# Minibinder variants against a Pseudomonas CdiI protein

The target was the CdiI C-terminal domain-containing protein from Pseudomonas.

Target sequence: MSFDISLDKEPIESFGVQVLVGRIKMEGVEECFHSPVSYWGREEYLQSWYSSLCRGINDRRHSVLVTSMLDPNKSNFLMVWVLYYVGESVCIQNSVVFLDEMVASFNIDDVNTYVGEREIYNEDGVEISEWIVPISEVLSCKDRLKKQVEI

Starting binder sequence: PSEKEKQRLRDIIGLLKVLVELAKKRIKYIDEPLDEESKRLIEEVFRKLGSHGRGVNKYKEALQIISNGPKENVKLLLKYLKEEIEKLKARVAQ

Structure prediction before any mutation:
Amino acid sequence: MSFDISLDKEPIESFGVQVLVGRIKMEGVEECFHSPVSYWGREEYLQSWYSSLCRGINDRRHSVLVTSMLDPNKSNFLMVWVLYYVGESVCIQNSVVFLDEMVASFNIDDVNTYVGEREIYNEDGVEISEWIVPISEVLSCKDRLKKQVEI
Amino acid sequence: PSEKEKQRLRDIIGLLKVLVELAKKRIKYIDEPLDEESKRLIEEVFRKLGSHGRGVNKYKEALQIISNGPKENVKLLLKYLKEEIEKLKARVAQ
Repeated sequence: MSFDISLDKEPIESFGVQVLVGRIKMEGVEECFHSPVSYWGREEYLQSWYSSLCRGINDRRHSVLVTSMLDPNKSNFLMVWVLYYVGESVCIQNSVVFLDEMVASFNIDDVNTYVGEREIYNEDGVEISEWIVPISEVLSCKDRLKKQVEI
Repeated sequence: PSEKEKQRLRDIIGLLKVLVELAKKRIKYIDEPLDEESKRLIEEVFRKLGSHGRGVNKYKEALQIISNGPKENVKLLLKYLKEEIEKLKARVAQ
């Protein structure tokens, strides 16, 4: 089963905000998201994804792919996809990082550290939606991203 | 839709109603930071939407608009959410 994450090149308007349409492909399913471009441009999103994949794969813990990046000094949260590395599989969840609860200043280079360990059930005992792909597909995606960020 | 899908839609409608109230409150107090109750509700809505899987990502985007958008954008969102609730109610009634 393939894994991919991408951003379109042409922005659209969504509720008064200029965004890029993004897509994440996992378990034969494709989910769309909107990435605002008032703070980051396309290149910053792709570079952050690549860097987060590299660090998370190296650490064998998880990677955090930010899909909604706004000014971290003015935002309450970031929207993310979290890739948890579990043996030869990657368990993927859609989540948020709450910025106003952080002790230290936000640093994008540390983004993987802002998400804790994988959980299967939320605080209400409801199963968290999760997609599973082979780690080889995430490695392939990382290699494709490397080519994009190298120009 | 199946009875299971109708129940999923009812749950989503309930979450969208919370977003409507958050948007209304945000419009009224646009120049103030979000209070702790609003932050807690935003987190709760996000988690519960995540439990429904497909087709809810646009509602998660609404949380950013409510939190950080100017008043005009929150008003556009409010209108959209009210219309979306009516569309989902119609699907439940089928």

All structures and binding outcomes here were predicted computationally; none was measured experimentally.

## Trial 1: R54V

The predicted affinity of the R54V variant came out far behind that of the starting design, the first incumbent. Binder loop residue Arg54 had only grazed target Glu31, which did not explain so large a loss. The variant could not be placed confidently on the target.

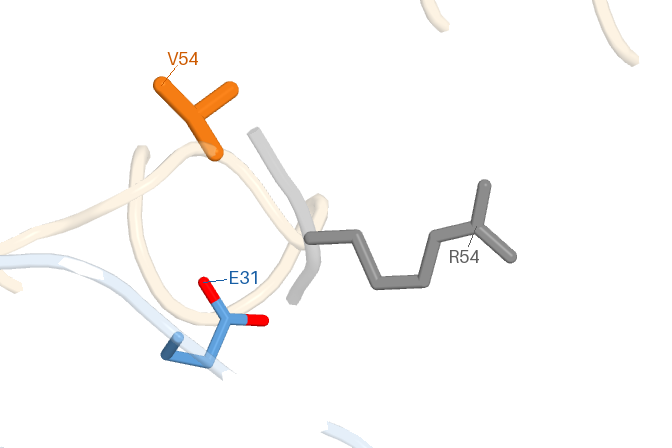
R54V overlaid on the earlier pose, with the old side chain gray, the new one orange and target Glu31 blue. Here and below, any dashes link polar atoms that lie close in one sampled model; only those that persist from model to model count as bonds in the text.

## Trial 2: L34V and E61P

L34V with E61P counted as a loss for predicted binding. Binder Leu34 had rested against target Asn76, while Glu61 had hydrogen-bonded to target Ser14 and His34. No reliable complex emerged. Proline cannot make those bonds and may have distorted helix 3, although its effect was not isolated.

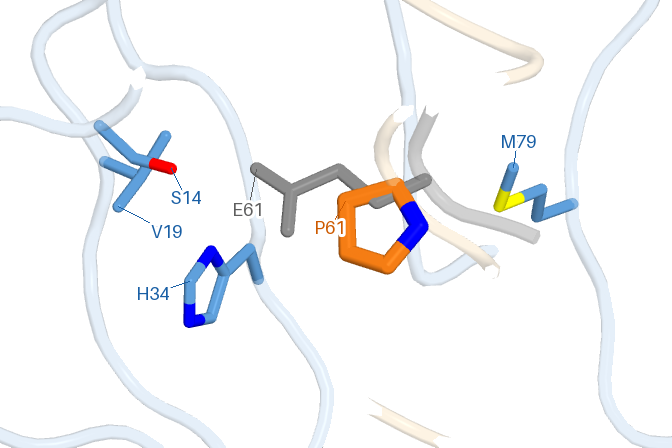
E61P with target Ser14, Val19, His34 and Met79.

## Trial 3: N68H and N73T

With N68H and N73T, the target was expected to be held more weakly. Binder Asn68 had contacted target Leu70 and Ser75, and Asn73 had hydrogen-bonded to the backbone of target Phe15. Either amide may have mattered, but the variant's placement was too uncertain to tell.

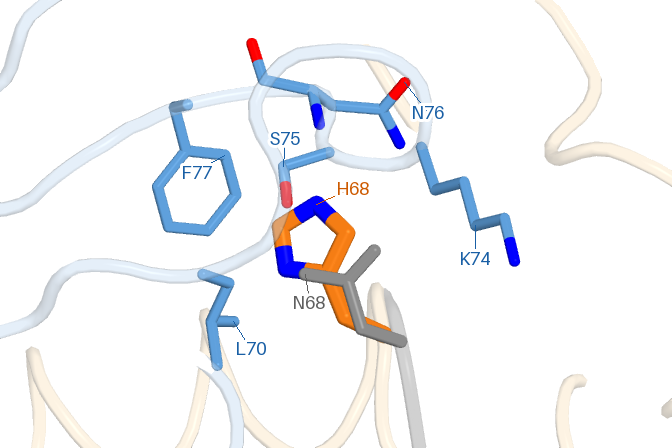
N68H with target Leu70, Lys74 and Ser75.

## Trial 4: R47E

In computed affinity, R47E fell far behind the incumbent. Arg47, in binder helix 2, had formed a salt bridge with target Glu123. The variant had no dependable pose, but reversing the charge probably turned attraction into repulsion.

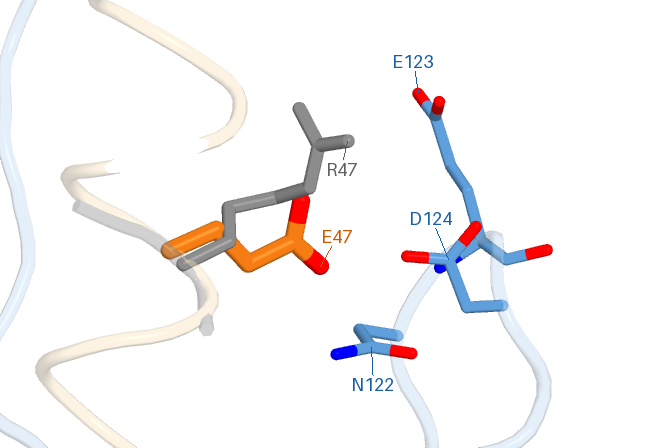
R47E overlaid on the earlier pose, with target Asn122, Glu123 and Asp124.

## Trial 5: L34V and G50A

L34V with G50A was a win for predicted binding and became the incumbent. Binder Val34 retained the loop's contact with target Asn76. In helix 2, Gly50 had made a backbone hydrogen bond to target Ser129, whereas Ala50 brushed target Asn94, Ser129 and Trp131. Alanine may have steadied the helix, but neither mutation was tested alone.

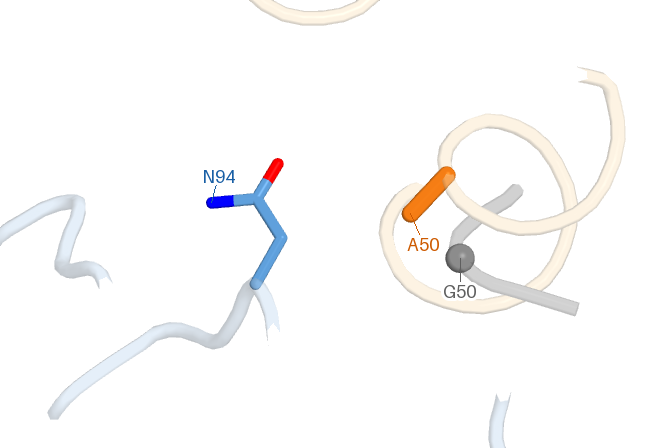
G50A with target Asn94.

## Trial 6: R54F and Y80L

Adopting R54F and Y80L was predicted to loosen the hold on the target greatly. Binder Arg54 had skirted target Val29, Glu30 and Glu31, and Tyr80 had lain against target Phe15. The variant could not be positioned reliably. As with R54V, a hydrophobic residue may have suited the acidic surroundings poorly, though losing the aromatic ring of Tyr80 could also have contributed.

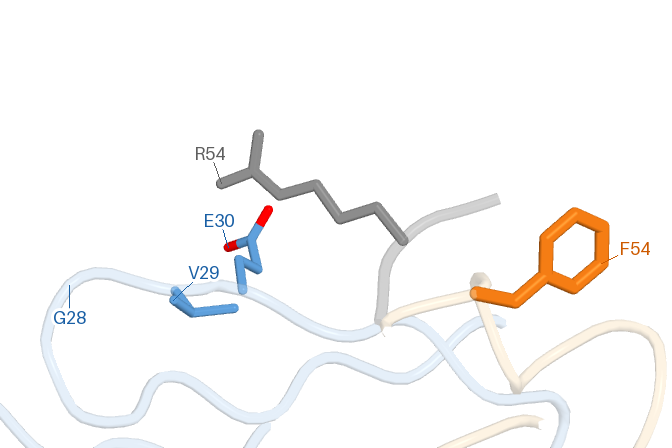
R54F overlaid on the earlier pose, with target Gly28, Val29 and Glu30.

## Trial 7: E43K

The modelled affinity of E43K came out far ahead of the incumbent's, and the mutation was kept. Glu43, in binder helix 2, had packed against target Val96 and Phe98. Lys43 still touched Phe98 and added salt bridges to target Asp100 and Glu101, so matching this acidic patch probably drove the gain. Binder Phe46 and Arg47 also came to rest on target Phe98.

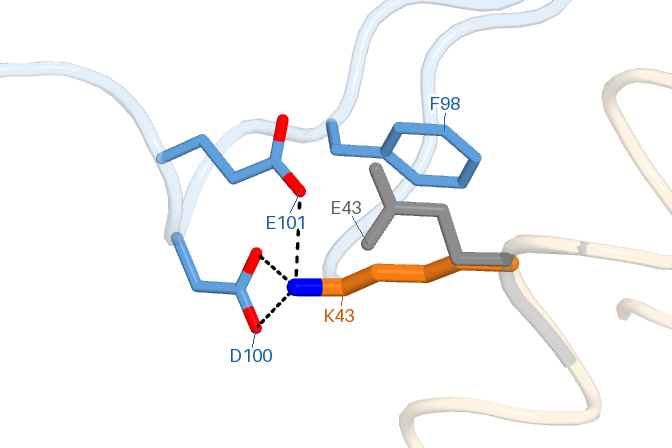
E43K with target Phe98, Asp100 and Glu101, the old binder overlaid on the new pose.

## Trial 8: K60L

K60L was a setback for predicted binding. In binder helix 3, Lys60 had contacted target Met79 and hydrogen-bonded to target Asn94 and the Ser95 backbone. Leucine preserved only the Met79 contact, suggesting that lysine's polar tip was useful in this design.

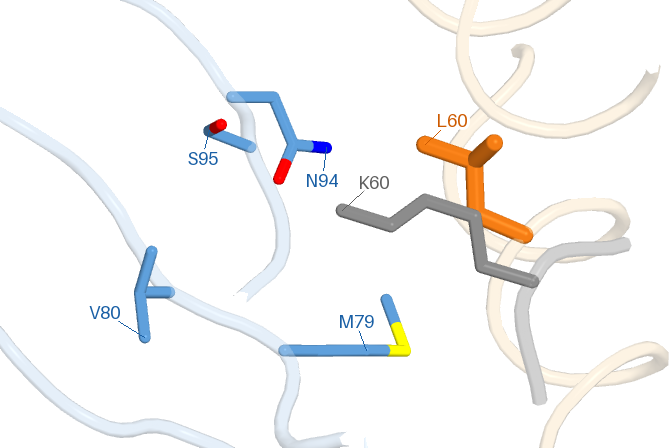
K60L with target Met79, Val80, Asn94 and Ser95.

## Trial 9: Q64V

With Q64V, the target was expected to be held about as tightly, and the incumbent stayed. Gln64, in binder helix 3, had hydrogen-bonded to target Ser68 and touched Leu70 and Met79. Valine instead leaned on target Phe77, a hydrophobic contact that perhaps offset those losses.

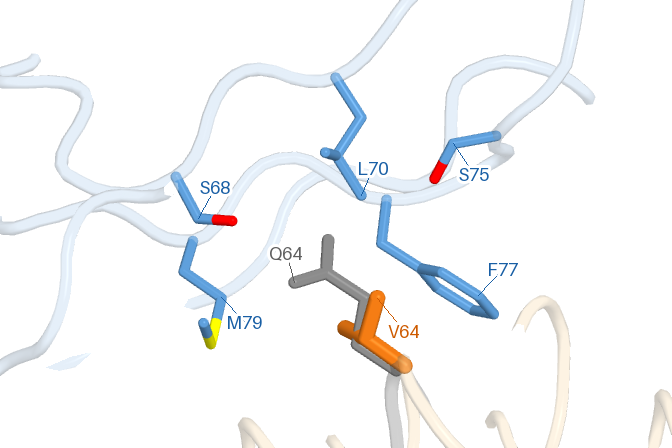
Q64V with target Ser68, Leu70, Phe77 and Met79.

## Trial 10: Q64K

The predicted affinity of Q64K trailed the incumbent's by a wide margin. Lysine exchanged the hydrogen bond to target Ser68 for bonds to Ser75 and the Phe77 backbone, while binder Ile42, Ala50 and His52 lost contacts. Since valine was tolerated, the cost may have come from fitting a long, charged side chain against hydrophobic target Phe77 and Met79.

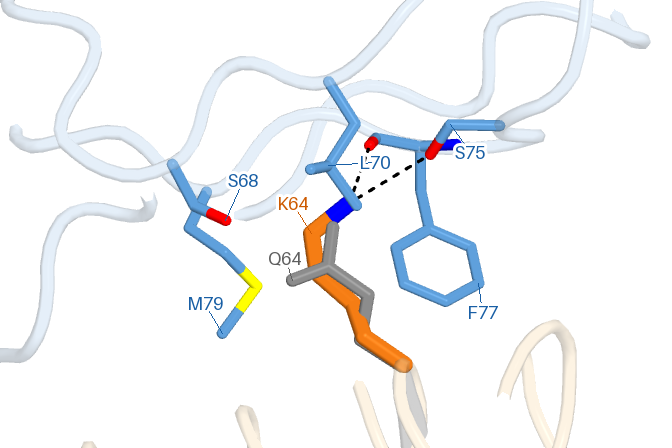
Q64K with target Ser68, Ser75, Phe77 and Met79.

## Trial 11: F46A and L77A

F46A with L77A counted as a gain for predicted binding, and both were carried forward. Binder Phe46 had touched target Phe77, Met79, Val96 and Phe98; Ala46 kept Val96 and Phe98. Binder Ala77, like the leucine before it, met target Phe15. Binder Arg47 regained its salt bridge to target Glu123, and binder Ala62 and Leu63 reached target Phe15 and Phe77, respectively. Smaller side chains may have let the helices settle closer, but the credit belonged to the pair.

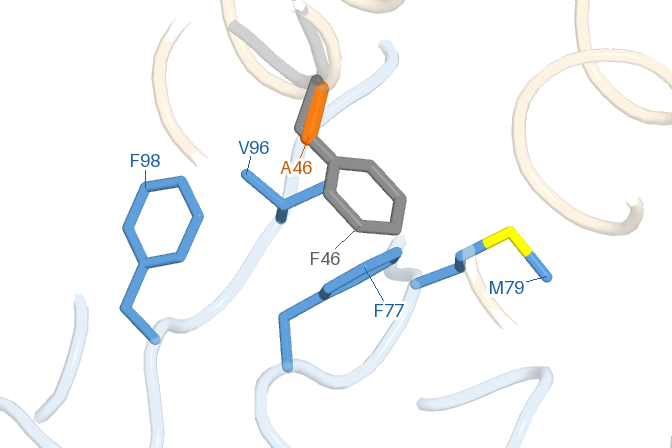
F46A with target Phe77, Met79, Val96 and Phe98.

## Trial 12: K60L

On the new incumbent, K60L was predicted to leave the hold on the target about unchanged, and it was not kept. Leucine again retained target Met79 and gave up the hydrogen bonds, while binder Lys48 gained packing against target Asp124. The contrast with trial 8 suggested that the value of those bonds depended on the surrounding interface.

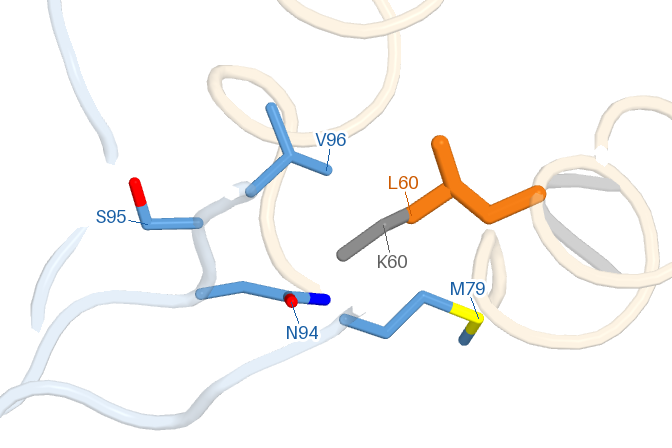
K60L with target Met79, Asn94, Ser95 and Val96.

## Trial 13: S51Y and V56H

The computed affinity of S51Y with V56H came out behind the incumbent's. Binder Tyr51 kept a backbone pairing with target Ser129 but replaced serine's hydrogen bond to target Asn122 with packing against Asn122 and Ile128. Binder Val56 had grazed target Asn94; His56 found no lasting contact. The salt bridge from binder Arg47 also disappeared. Either larger residue may have displaced this segment.

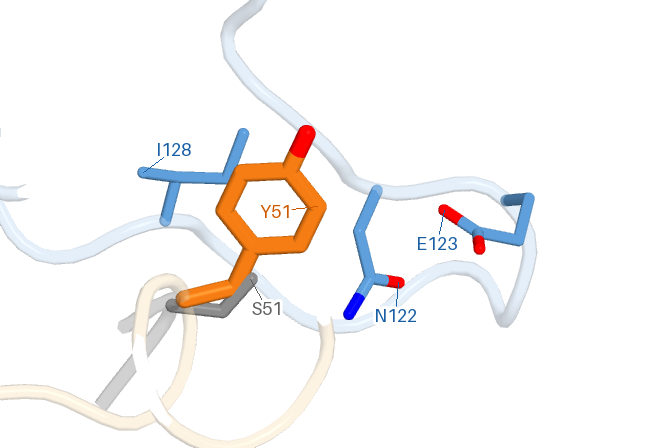
S51Y with target Asn122, Glu123 and Ile128.

## Trial 14: S67P

S67P was roughly neutral for predicted binding and was not retained. Binder Ser67 had lightly touched target Asn76 and Phe77, and proline brushed only Asn76. Its peripheral position, late in helix 3, probably made proline tolerable.

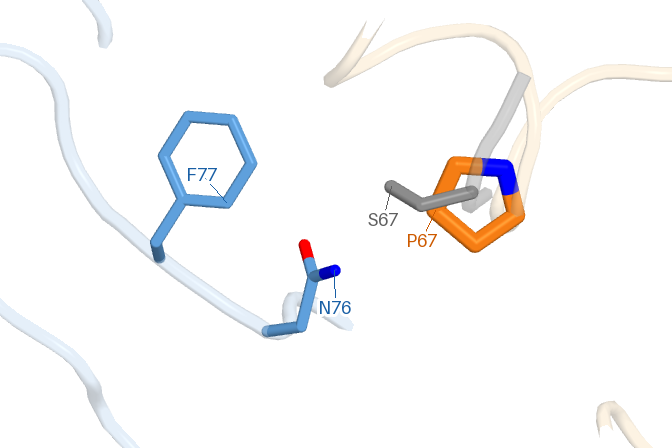
S67P with target Asn76 and Phe77.

## Trial 15: K60L and E86K

With K60L and E86K, the modelled hold on the target was about the same, and the incumbent stood. Binder Leu60 behaved as in trial 12. Position 86, in binder helix 4, made no persistent target contact with either charge, consistent with the lack of effect.

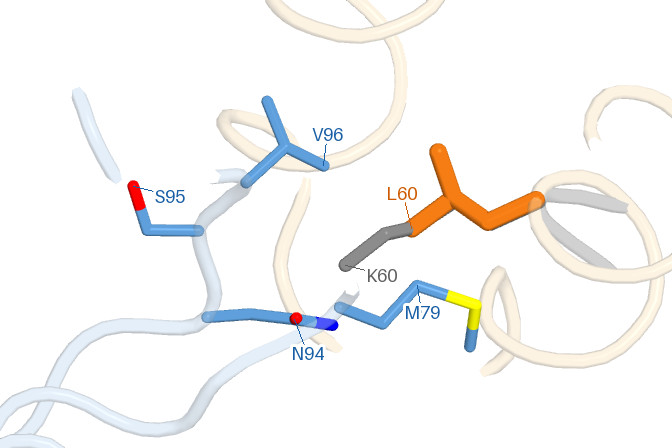
K60L with target Met79, Asn94, Ser95 and Val96.

## Trial 16: H52L and E72K

The predicted affinity of H52L with E72K came out about level with the incumbent's, and neither was kept. Binder residue 52 hydrogen-bonded to target Ser129 through its backbone, which leucine preserved. Binder residue 72 had no stable target contact before or after.

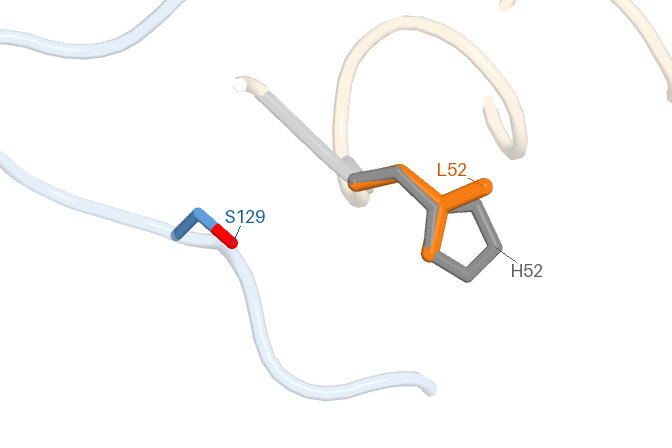
H52L with target Ser129.

## Trial 17: K48L and L63P

K48L with L63P was a loss for predicted binding. Binder Lys48 had formed a salt bridge with target Asp124, which leucine merely grazed. Binder Pro63 still met target Phe77, but Ala46 lost target Val96 and Phe98. The missing charge, a proline within helix 3, or both may have been responsible.

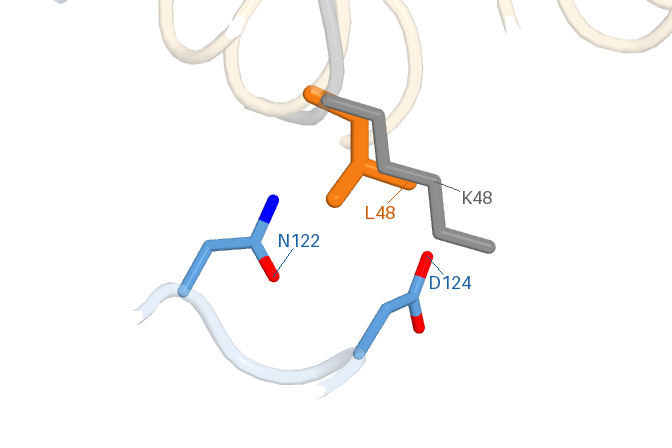
K48L with target Asn122 and Asp124.

## Trial 18: G55D

With G55D, the target was expected to be held about equally tightly, so the incumbent remained. This binder loop position kept its backbone hydrogen bond to target Glu31. Aspartate brought a like charge near Glu31, and binder Arg47 lost its salt bridge; the contacts did not explain why neither carried a clear cost.

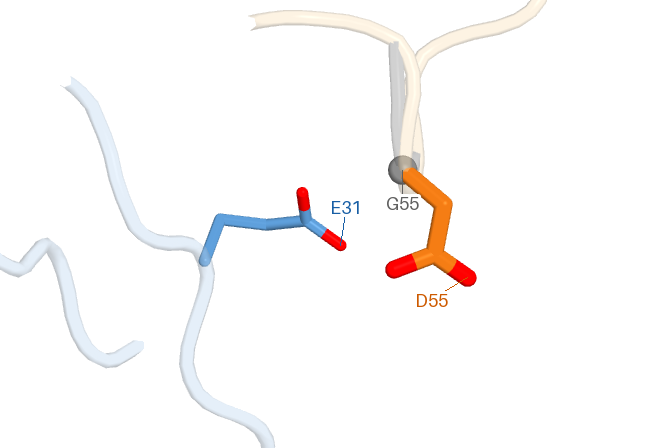
G55D with target Glu31.

## Final design: L34V, E43K, F46A, G50A and L77A

The best design came from trial 11. It was predicted to bind far better than the start, with a confidently modelled interface.

Final binder sequence: PSEKEKQRLRDIIGLLKVLVELAKKRIKYIDEPVDEESKRLIKEVARKLASHGRGVNKYKEALQIISNGPKENVKLALKYLKEEIEKLKARVAQ

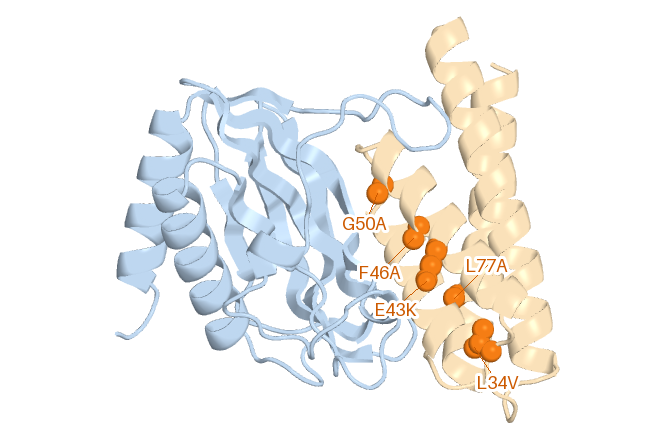
The final complex, with the target pale blue, the binder pale orange and side chains differing from the start as orange spheres.

## What the predictions favored

The predictions favored positive charge along binder helix 2: most clearly Lys43 facing target Asp100 and Glu101, along with Arg47 facing Glu123 and, less certainly, Lys48 facing Asp124. Alanines at binder positions 46, 50 and 77 were favored too, although each was tested only within a pair.

Target Phe15 was surrounded by binder helices 3 and 4, including Ile65, Leu76 and Tyr80, while binder Ile42 and Leu63 covered target Phe77. Around this hydrophobic packing, the preferred design kept hydrogen-bonding side chains at binder Ser51, Asn57, Glu61, Asn68 and Asn73, and arginine at 54. Binder position 64 accepted glutamine or valine, and position 60 accepted leucine in place of lysine only after F46A and L77A.

In the binder, the predictions disfavored an acidic residue at 47, hydrophobic replacements at 54 and lysine at 64. Paired mutations also cautioned against bulkier residues at 51 and 56 and against proline at 61 or 63, although proline was tolerated at the more peripheral position 67.